The target is a YokE-like PH domain-containing protein from Microbispora, and the sequence shown may be just one domain of it. The binder is a nanobody (VHH) of 124 residues.

Target sequence: MPLPSTVRERCRPFLDPDEVLHYLFPAYTQGANFIFAVTDRTITILHCGAFNRDRPKGVYARLPRATRIGPVNTNLDPVFRCNGMGYRVDDQYVSTILAADAEIAGAPVLPPDPEWET

Starting nanobody: QVQLQESGGGLVQAGGSLRLSCATSTHTFSKLNMAWFRQAPGKEREFVAVLIAVVNDADYANSVKNRFTISRDNAKNTVYLQMNSLKPEDTAVYYCAAQDGPGNVIAPEGYDNWGQGTQVTVSS

Structure prediction before any mutation:
Amino acid sequence: MPLPSTVRERCRPFLDPDEVLHYLFPAYTQGANFIFAVTDRTITILHCGAFNRDRPKGVYARLPRATRIGPVNTNLDPVFRCNGMGYRVDDQYVSTILAADAEIAGAPVLPPDPEWET
Amino acid sequence: QVQLQESGGGLVQAGGSLRLSCATSTHTFSKLNMAWFRQAPGKEREFVAVLIAVVNDADYANSVKNRFTISRDNAKNTVYLQMNSLKPEDTAVYYCAAQDGPGNVIAPEGYDNWGQGTQVTVSS
Repeated sequence: MPLPSTVRERCRPFLDPDEVLHYLFPAYTQGANFIFAVTDRTITILHCGAFNRDRPKGVYARLPRATRIGPVNTNLDPVFRCNGMGYRVDDQYVSTILAADAEIAGAPVLPPDPEWET
Repeated sequence: QVQLQESGGGLVQAGGSLRLSCATSTHTFSKLNMAWFRQAPGKEREFVAVLIAVVNDADYANSVKNRFTISRDNAKNTVYLQMNSLKPEDTAVYYCAAQDGPGNVIAPEGYDNWGQGTQVTVSS
């Protein structure tokens, strides 16, 4: 399921005030939950700790927006590698990652996600 | 395979403090998630605290939050549990655990390396 608008609001303080948030998705690695916030300028990775996937505790990394997130390996549970680490992600967010990466080429060529969200 | 050895347990009055240590035998200590669990007689082993290596941050069971602190010294390959404001309910055998694979860090089943345990007894 997509992350609720309350989660967007919890992430906002960790971003620059004028950044435009385009995509938001949770990921998991090495005992910790993370939120990937894809903006017009950065991919900001927020860590949430062991218990909650929807309450960011701080900034783990800020990457240039041009950084690719995928590819996503979907042979088993979906996984991708980013910033030197492998992350697990729910199936529903694979299309979100594809959409975000497609925008690096300067124009999105993929269709929007279905109405039930990415 | 990681060998873990706890120390520092004992008898303490309610309101007192103890510091537990868990020495490890591995050179990869800094990459491990390290946790403390405890078990009172007749009860299941319960989560106390975890230090999550990738984010270098800790999480705690609600029952010990703000009283216990987990920390580590990478040079000594040792993890610590500082226990303050101890209560009789904290009486248990305390176990150090290490996780070197994917797993639930707050569940005992997520850990495949365990110490032998150290007894903490808090008298009223």

The site on the target consists of Y28, T29, A32, F34, H47, C48, G49, K57, Y60 and M85 in strands, and Q30, G31, A50 and F51 in loops. Numbering runs sequentially along each chain and follows no antibody scheme. All structures and outcomes here are computed predictions, and none comes from an experiment.

The starting nanobody meets this site through N33 in CDR1, F47 in the framework, I52, V54, V55, D57, A58 and D59 in CDR2, and G103, V105 and I106 in CDR3. It serves as the first lead, and each mutant is made from the current lead and compared with it. Changes always refer to the nanobody.

The first mutant, V54P/V55P/V105A/I106V, is predicted to be strongly deleterious. In the lead, V54 rests against target Q30 and M85, and V55 against target F34, H47 and Y60, while V105 and I106 cover target G31 and F51. The mutant cannot be placed reliably. Consecutive prolines may distort CDR2, though the trimming of CDR3 could also contribute.

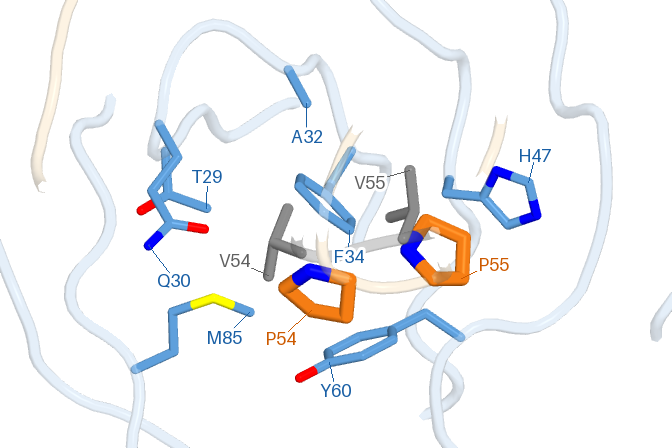
V54P and V55P near target Q30, F34, H47, Y60 and M85, with old side chains gray, new ones orange and target residues blue. Only one of the repeated predictions is pictured each time, with dashes for its possible hydrogen bonds; only those that persist from model to model count as bonds in the text.

I52L/V105A is predicted to improve binding. I52 lies against target G49 and A50, and leucine keeps that contact while also reaching target G31 and A32. These small residues leave the backbone exposed, and leucine, which branches farther from its own main chain, plausibly covers it better. A105 still touches target G31, as valine did. The benefit belongs to the pair, and both changes enter the current lead.

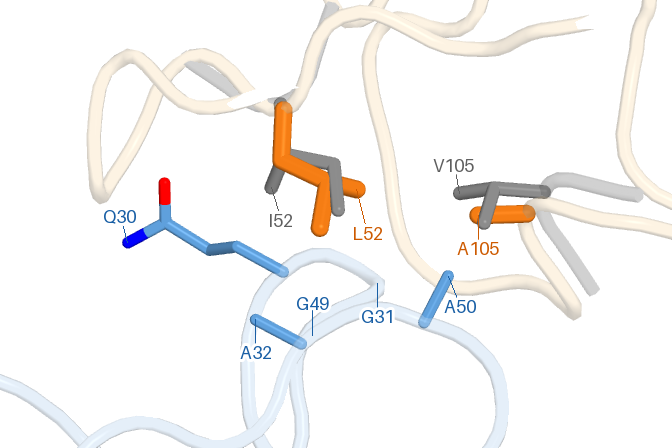
I52L and V105A beside target G31, A32, G49 and A50.

With A58W/D59I, the modelled interaction gets much weaker. The backbone of A58 normally hydrogen bonds to target K57, while D59 bonds to the backbone of target A50 and lies against A50 and F51. No dependable arrangement emerges for the mutant. Isoleucine has no polar side chain to replace the aspartate, and tryptophan adds considerable bulk next door.

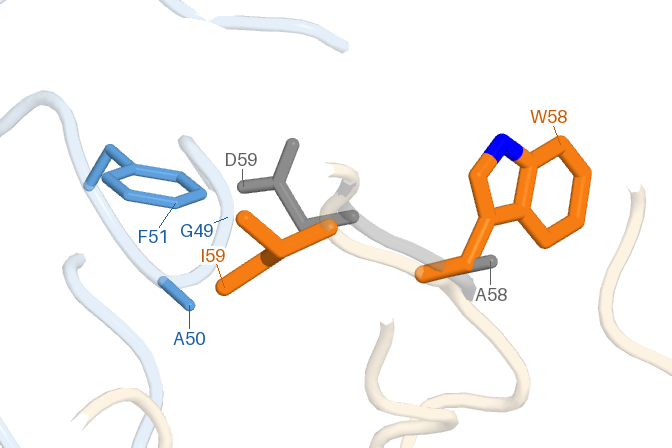
D59I and A58W, laid onto the lead's pose, near target G49, A50 and F51.

V55P/D57T/A58Y/D59M is predicted to impair binding severely, and its position on the target is uncertain. It removes both CDR2 aspartates, including D57, which touches target H47 and forms a salt bridge with target K57. Losing negative charge near that lysine is a plausible cost, but the proline and tyrosine may matter too.

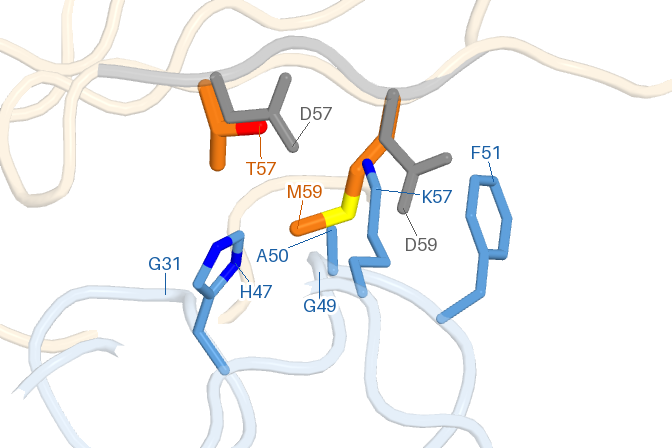
D59M and D57T, overlaid on the lead's pose, with target H47, A50, F51 and K57.

For N33Y/L52Y, the prediction is highly deleterious. N33 hydrogen bonds to the backbone of target Q30, and L52 covers the adjoining G31 and A32 of the target. The mutant finds no well-defined binding mode, perhaps because two aromatic rings are hard to accommodate so near the target's main chain.

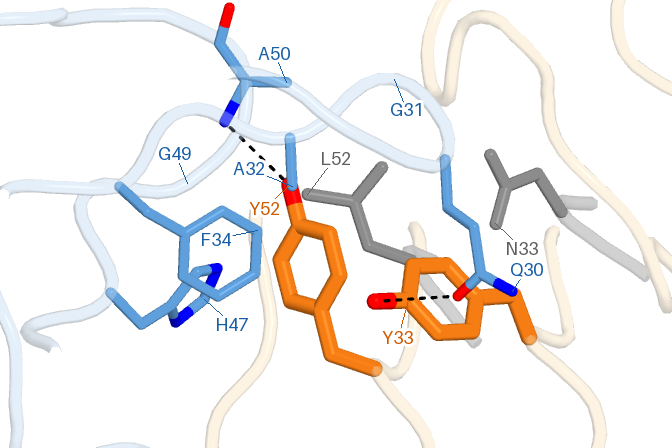
L52Y and N33Y near target Q30, G31, A32, G49 and A50.

The modelled interaction also weakens greatly with N33G/L52W/D57L/G103A. G33 loses steady contact, although W52 takes over bonding to the backbone of target Q30 and keeps leucine's contacts. L57 trades the salt bridge for contact with target F34 alongside H47. A103 only grazes target G31, whereas the glycine backbone bonded to target Y28.

The nanobody also shifts, losing the contacts of V55 with target H47, A58 with target K57, and A105 with target G31. D59 now pairs with target K57, but the nanobody's K65 brings a like charge close to it. The new contacts apparently fail to repay this wider disruption.

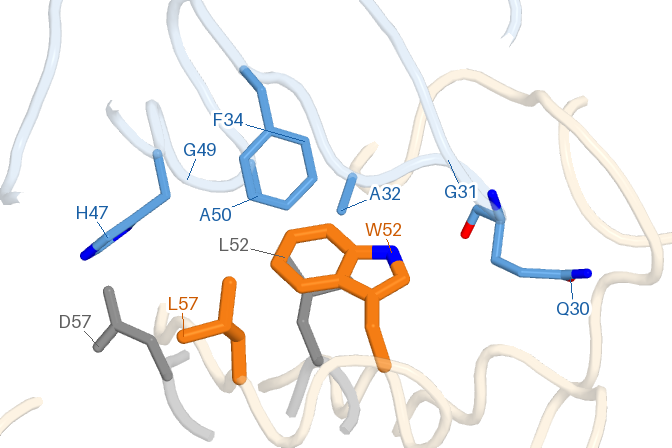
L52W and D57L among target Q30, G31, A32, F34 and H47.

V54N/D59E is predicted to be very deleterious. V54 touches target Q30, F34 and M85; asparagine retains only M85 and bonds to the backbone of target T29. E59 keeps the bond to target A50, lies against target G49 and F51, and gains a salt bridge with target K57. The nanobody's K31 and N33 also make new contacts with target Q30. However, L52 leaves target G31 and A32, and A58 loses its backbone bond. Added polar contacts seem a poor exchange for the lead's close fit.

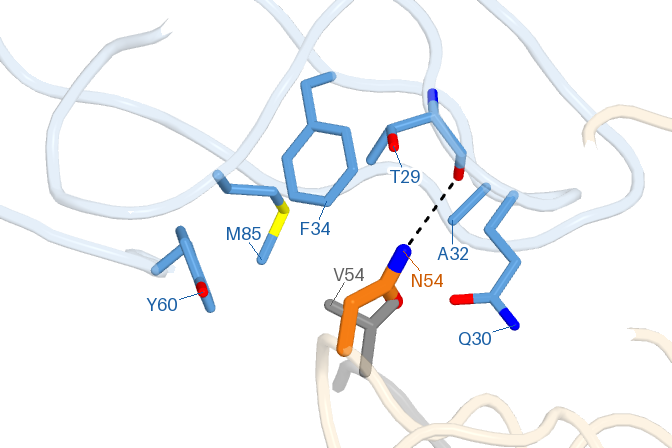
V54N with target T29, Q30, F34 and M85.

D59W/G103P is expected to impair binding sharply, and no credible complex is modelled. Tryptophan removes the carboxylate that bonds to target A50. Proline restricts the CDR3 backbone and has no amide hydrogen, so it may be unable to reproduce the bond from G103 to target Y28.

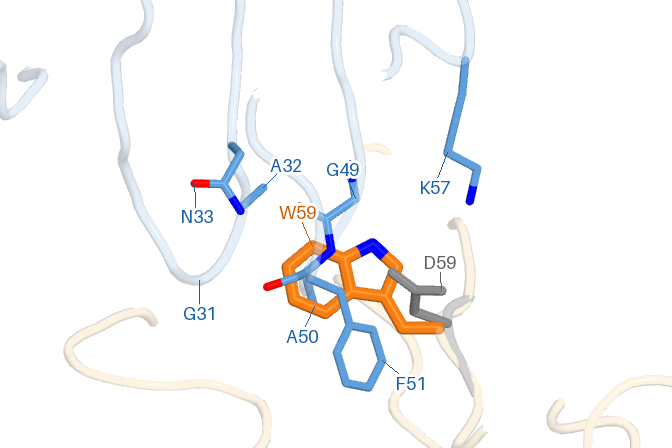
D59W, superimposed on the lead's pose, near target A50, F51 and K57.

A large loss of predicted binding follows N33R/L52R/V55Y/A105T. The mutant's placement is unresolved, so any explanation rests on the lead. Long, charged arginines replace the residues facing the target's Q30 to A32 stretch, where no acidic partner awaits them. Tyrosine may also crowd the aromatic patch that holds V55, and threonine adds a hydroxyl near target G31.

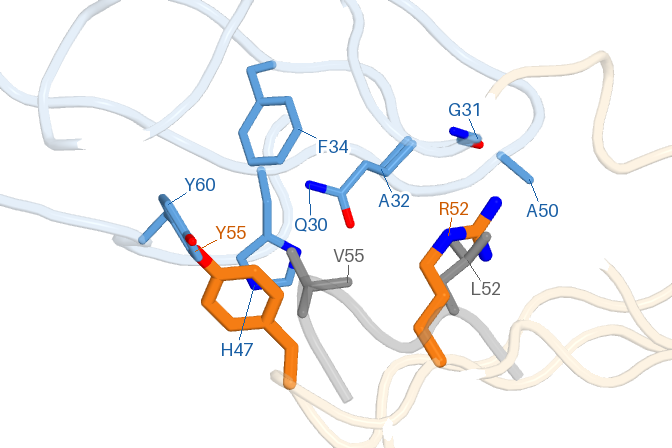
L52R and V55Y, laid onto the lead's pose, with target G31, A32, F34, H47 and Y60.

N33S/V55L/G103R/I106V is likewise predicted to be strongly deleterious, with no settled orientation. Serine may be too short to reach the backbone of target Q30, and valine offers less surface than I106 to target A50 and F51. Arginine removes the conformational freedom of G103. In this company, the conservative V55L cannot be judged on its own.

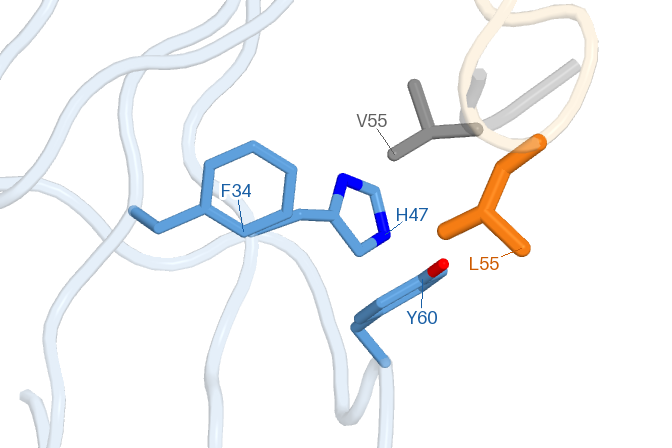
V55L beside target F34, H47 and Y60.

D57E/I106M makes the modelled interaction far weaker. E57 still touches target H47 but loses the salt bridge to target K57. D59 takes up that bridge and loses its contact with target F51, while M106 meets target A50 and F51 just as isoleucine did. Side-chain length may therefore matter as well as charge at position 57, although these modest differences do not fully explain so large a drop.

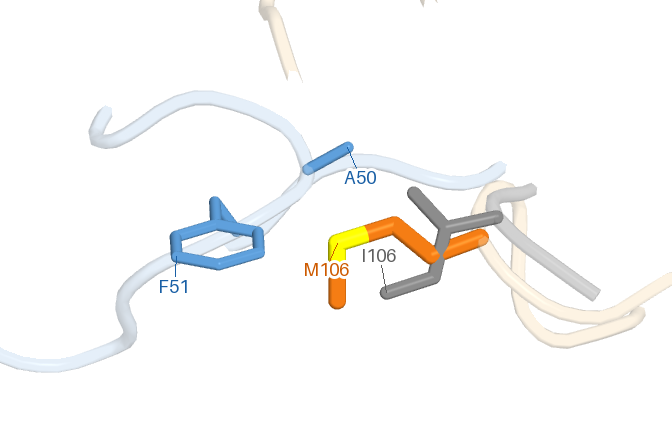
I106M against target A50 and F51.

A58Y/G103A/A105R/I106V is predicted to impair binding heavily and yields no trustworthy model of the complex. Positions 58 and 103 bond through their backbones to target K57 and Y28, so larger side chains offer no obvious advantage. Arginine at 105 must also fit where a methyl group met target G31, while position 106 loses some nonpolar surface.

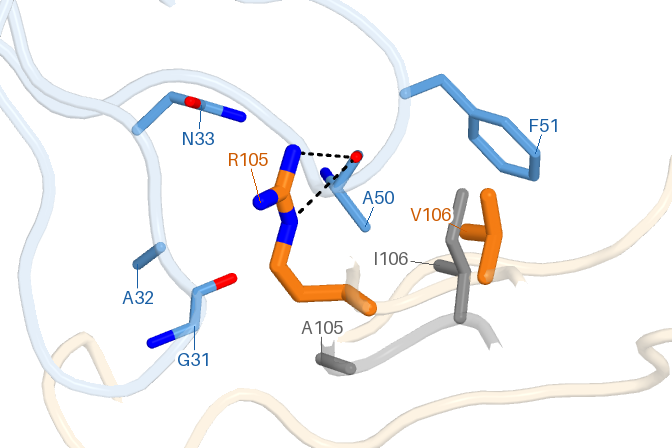
A105R and I106V near target G31, A32, A50 and F51.

The predicted effect of N33Q/L52R/D57S/A105P is severely deleterious, and the docking becomes indeterminate. Glutamine lengthens the amide that bonds to target Q30, arginine puts a charge in leucine's place, and serine cannot form a salt bridge with target K57. Proline additionally constrains CDR3. Any of these could be responsible.

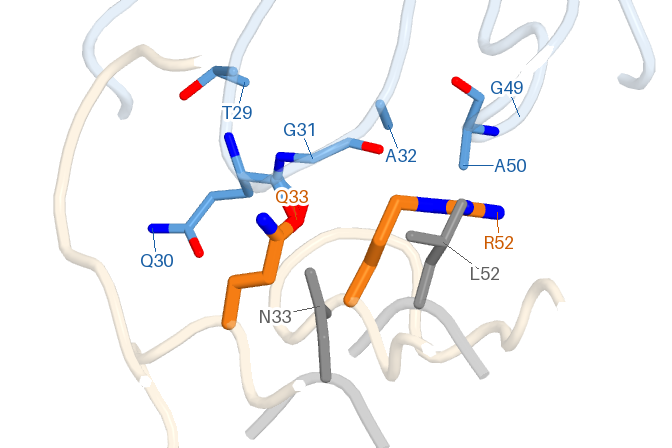
L52R and N33Q facing target Q30, G31, A32, G49 and A50.

With V55H/D57S/D59E/A105R, modelled binding is again much weaker, and the nanobody has no clear seat on the target. Histidine brings a polar ring to the patch formed by target F34, H47 and Y60. Both aspartates near target K57 are altered, and the compact A105 becomes long and charged, so the cause cannot be narrowed to one position.

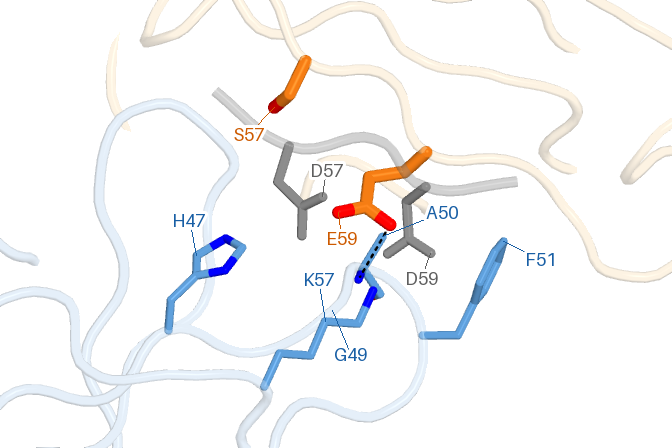
D59E and D57S near target H47, A50, F51 and K57.

A58G/P102R/N104S/A107K is predicted to be beneficial. G58 preserves the backbone bond to target K57, and S104 brushes target Y28 as lightly as asparagine did. Positions 102 and 107 have no lasting contact with the target before or after. The contacts thus do not explain the gain, which might arise from loop conformation or overall charge. All four changes are carried into the current lead.

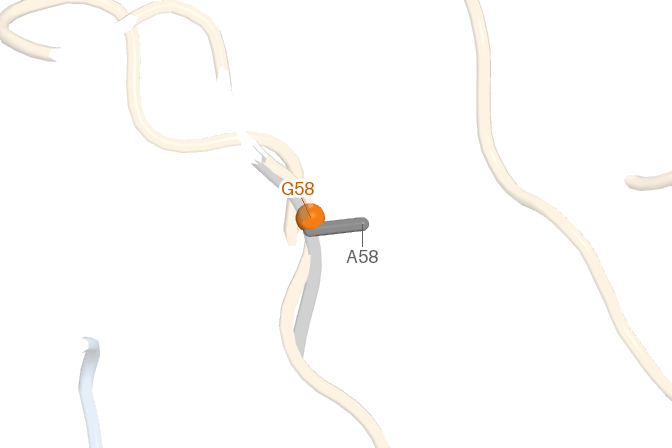
A58G, with no target residue close enough to be drawn.

L52H/V55N is predicted to be highly deleterious, leaving the binding geometry undefined. L52 covers target G31, A32, G49 and A50, and V55 sits among target F34, H47 and Y60. Both replacements are polar, and burying them without suitable hydrogen-bond partners would probably be costly.

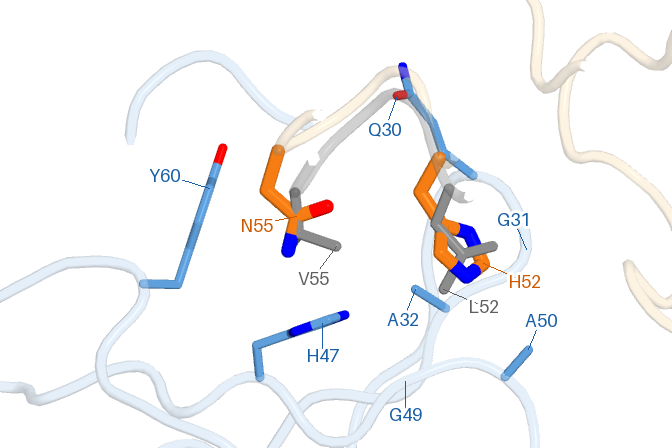
L52H and V55N with target G31, A32, H47, G49, A50 and Y60.

The modelled interaction becomes far weaker with D57N/G58W/S104D/A105Y, for which no reliable complex is found. Asparagine resembles D57 in shape but lacks the charge that pairs with target K57. Large aromatics replace the small residues at 58 and 105, and aspartate adds a charge near target Y28. Crowding and lost charge pairing are both plausible causes.

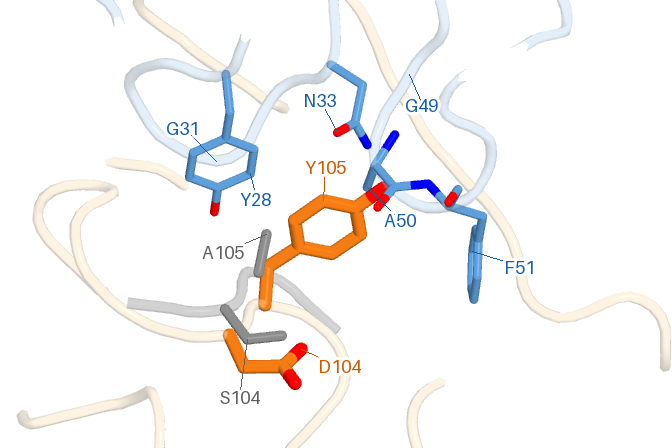
A105Y and S104D, overlaid on the lead's pose, near target Y28, G31 and F51.

L52F/D57S is predicted to impair binding greatly. F52 touches the same target residues as leucine, but S57 loses the salt bridge and only skims target H47. D59 pairs with target K57 instead and gives up a bond to the backbone of target F51, while A105 leaves target G31. As with D57E/I106M, D59 seems to replace D57 at the expense of its own contacts, though the larger ring at 52 may share the blame.

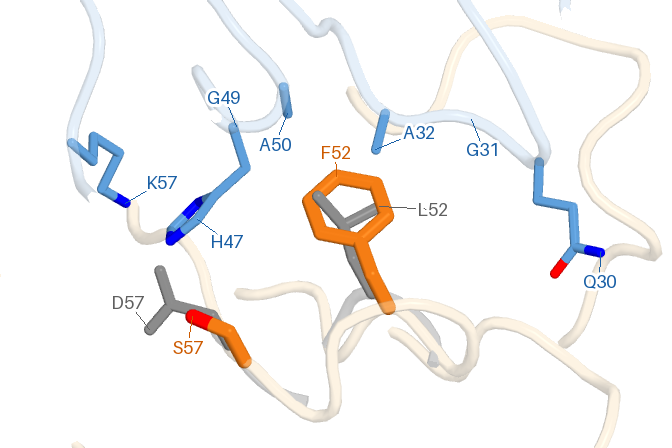
L52F and D57S with target G31, A32, H47, G49, A50 and K57.

The best design overall carries I52L/A58G/P102R/N104S/V105A/A107K. It is predicted to bind far better than the starting nanobody, and its modelled interface is of moderate confidence.

Final nanobody: QVQLQESGGGLVQAGGSLRLSCATSTHTFSKLNMAWFRQAPGKEREFVAVLLAVVNDGDYANSVKNRFTISRDNAKNTVYLQMNSLKPEDTAVYYCAAQDGRGSAIKPEGYDNWGQGTQVTVSS

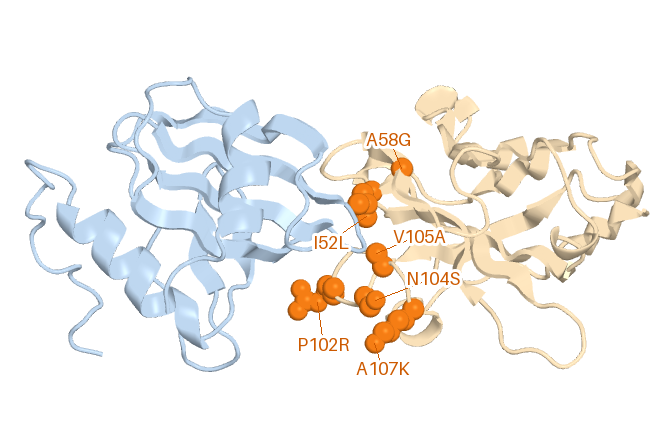
The whole final complex, with the target pale blue, the nanobody pale orange and side chains that differ from the start as orange spheres.

The predictions favor a binder that fits closely against this target's exposed backbone, with CDR2 carrying much of the interface. They favor leucine at 52 over target G31, A32, G49 and A50, and compact nonpolar valines at 54 and 55 against the patch around target F34, Y60 and M85. Framework F47 and CDR3 I106 supply hydrophobic cover for target F51.

The favored polar side chains are short: N33 for the backbone of target Q30, D57 for the charge of target K57, and D59 for the backbone of target A50 and F51. Small residues suit the other close approaches, where G58, G101 and G103 bond through their backbones to target K57, G31 and Y28, respectively, and A105 touches target G31.

The predictions disfavor mutants that bring prolines or bulky side chains to these tight positions, make the nonpolar contacts polar, or replace either aspartate. Because every mutant combines several changes, these preferences are inferences from combinations, and no position has been tested alone.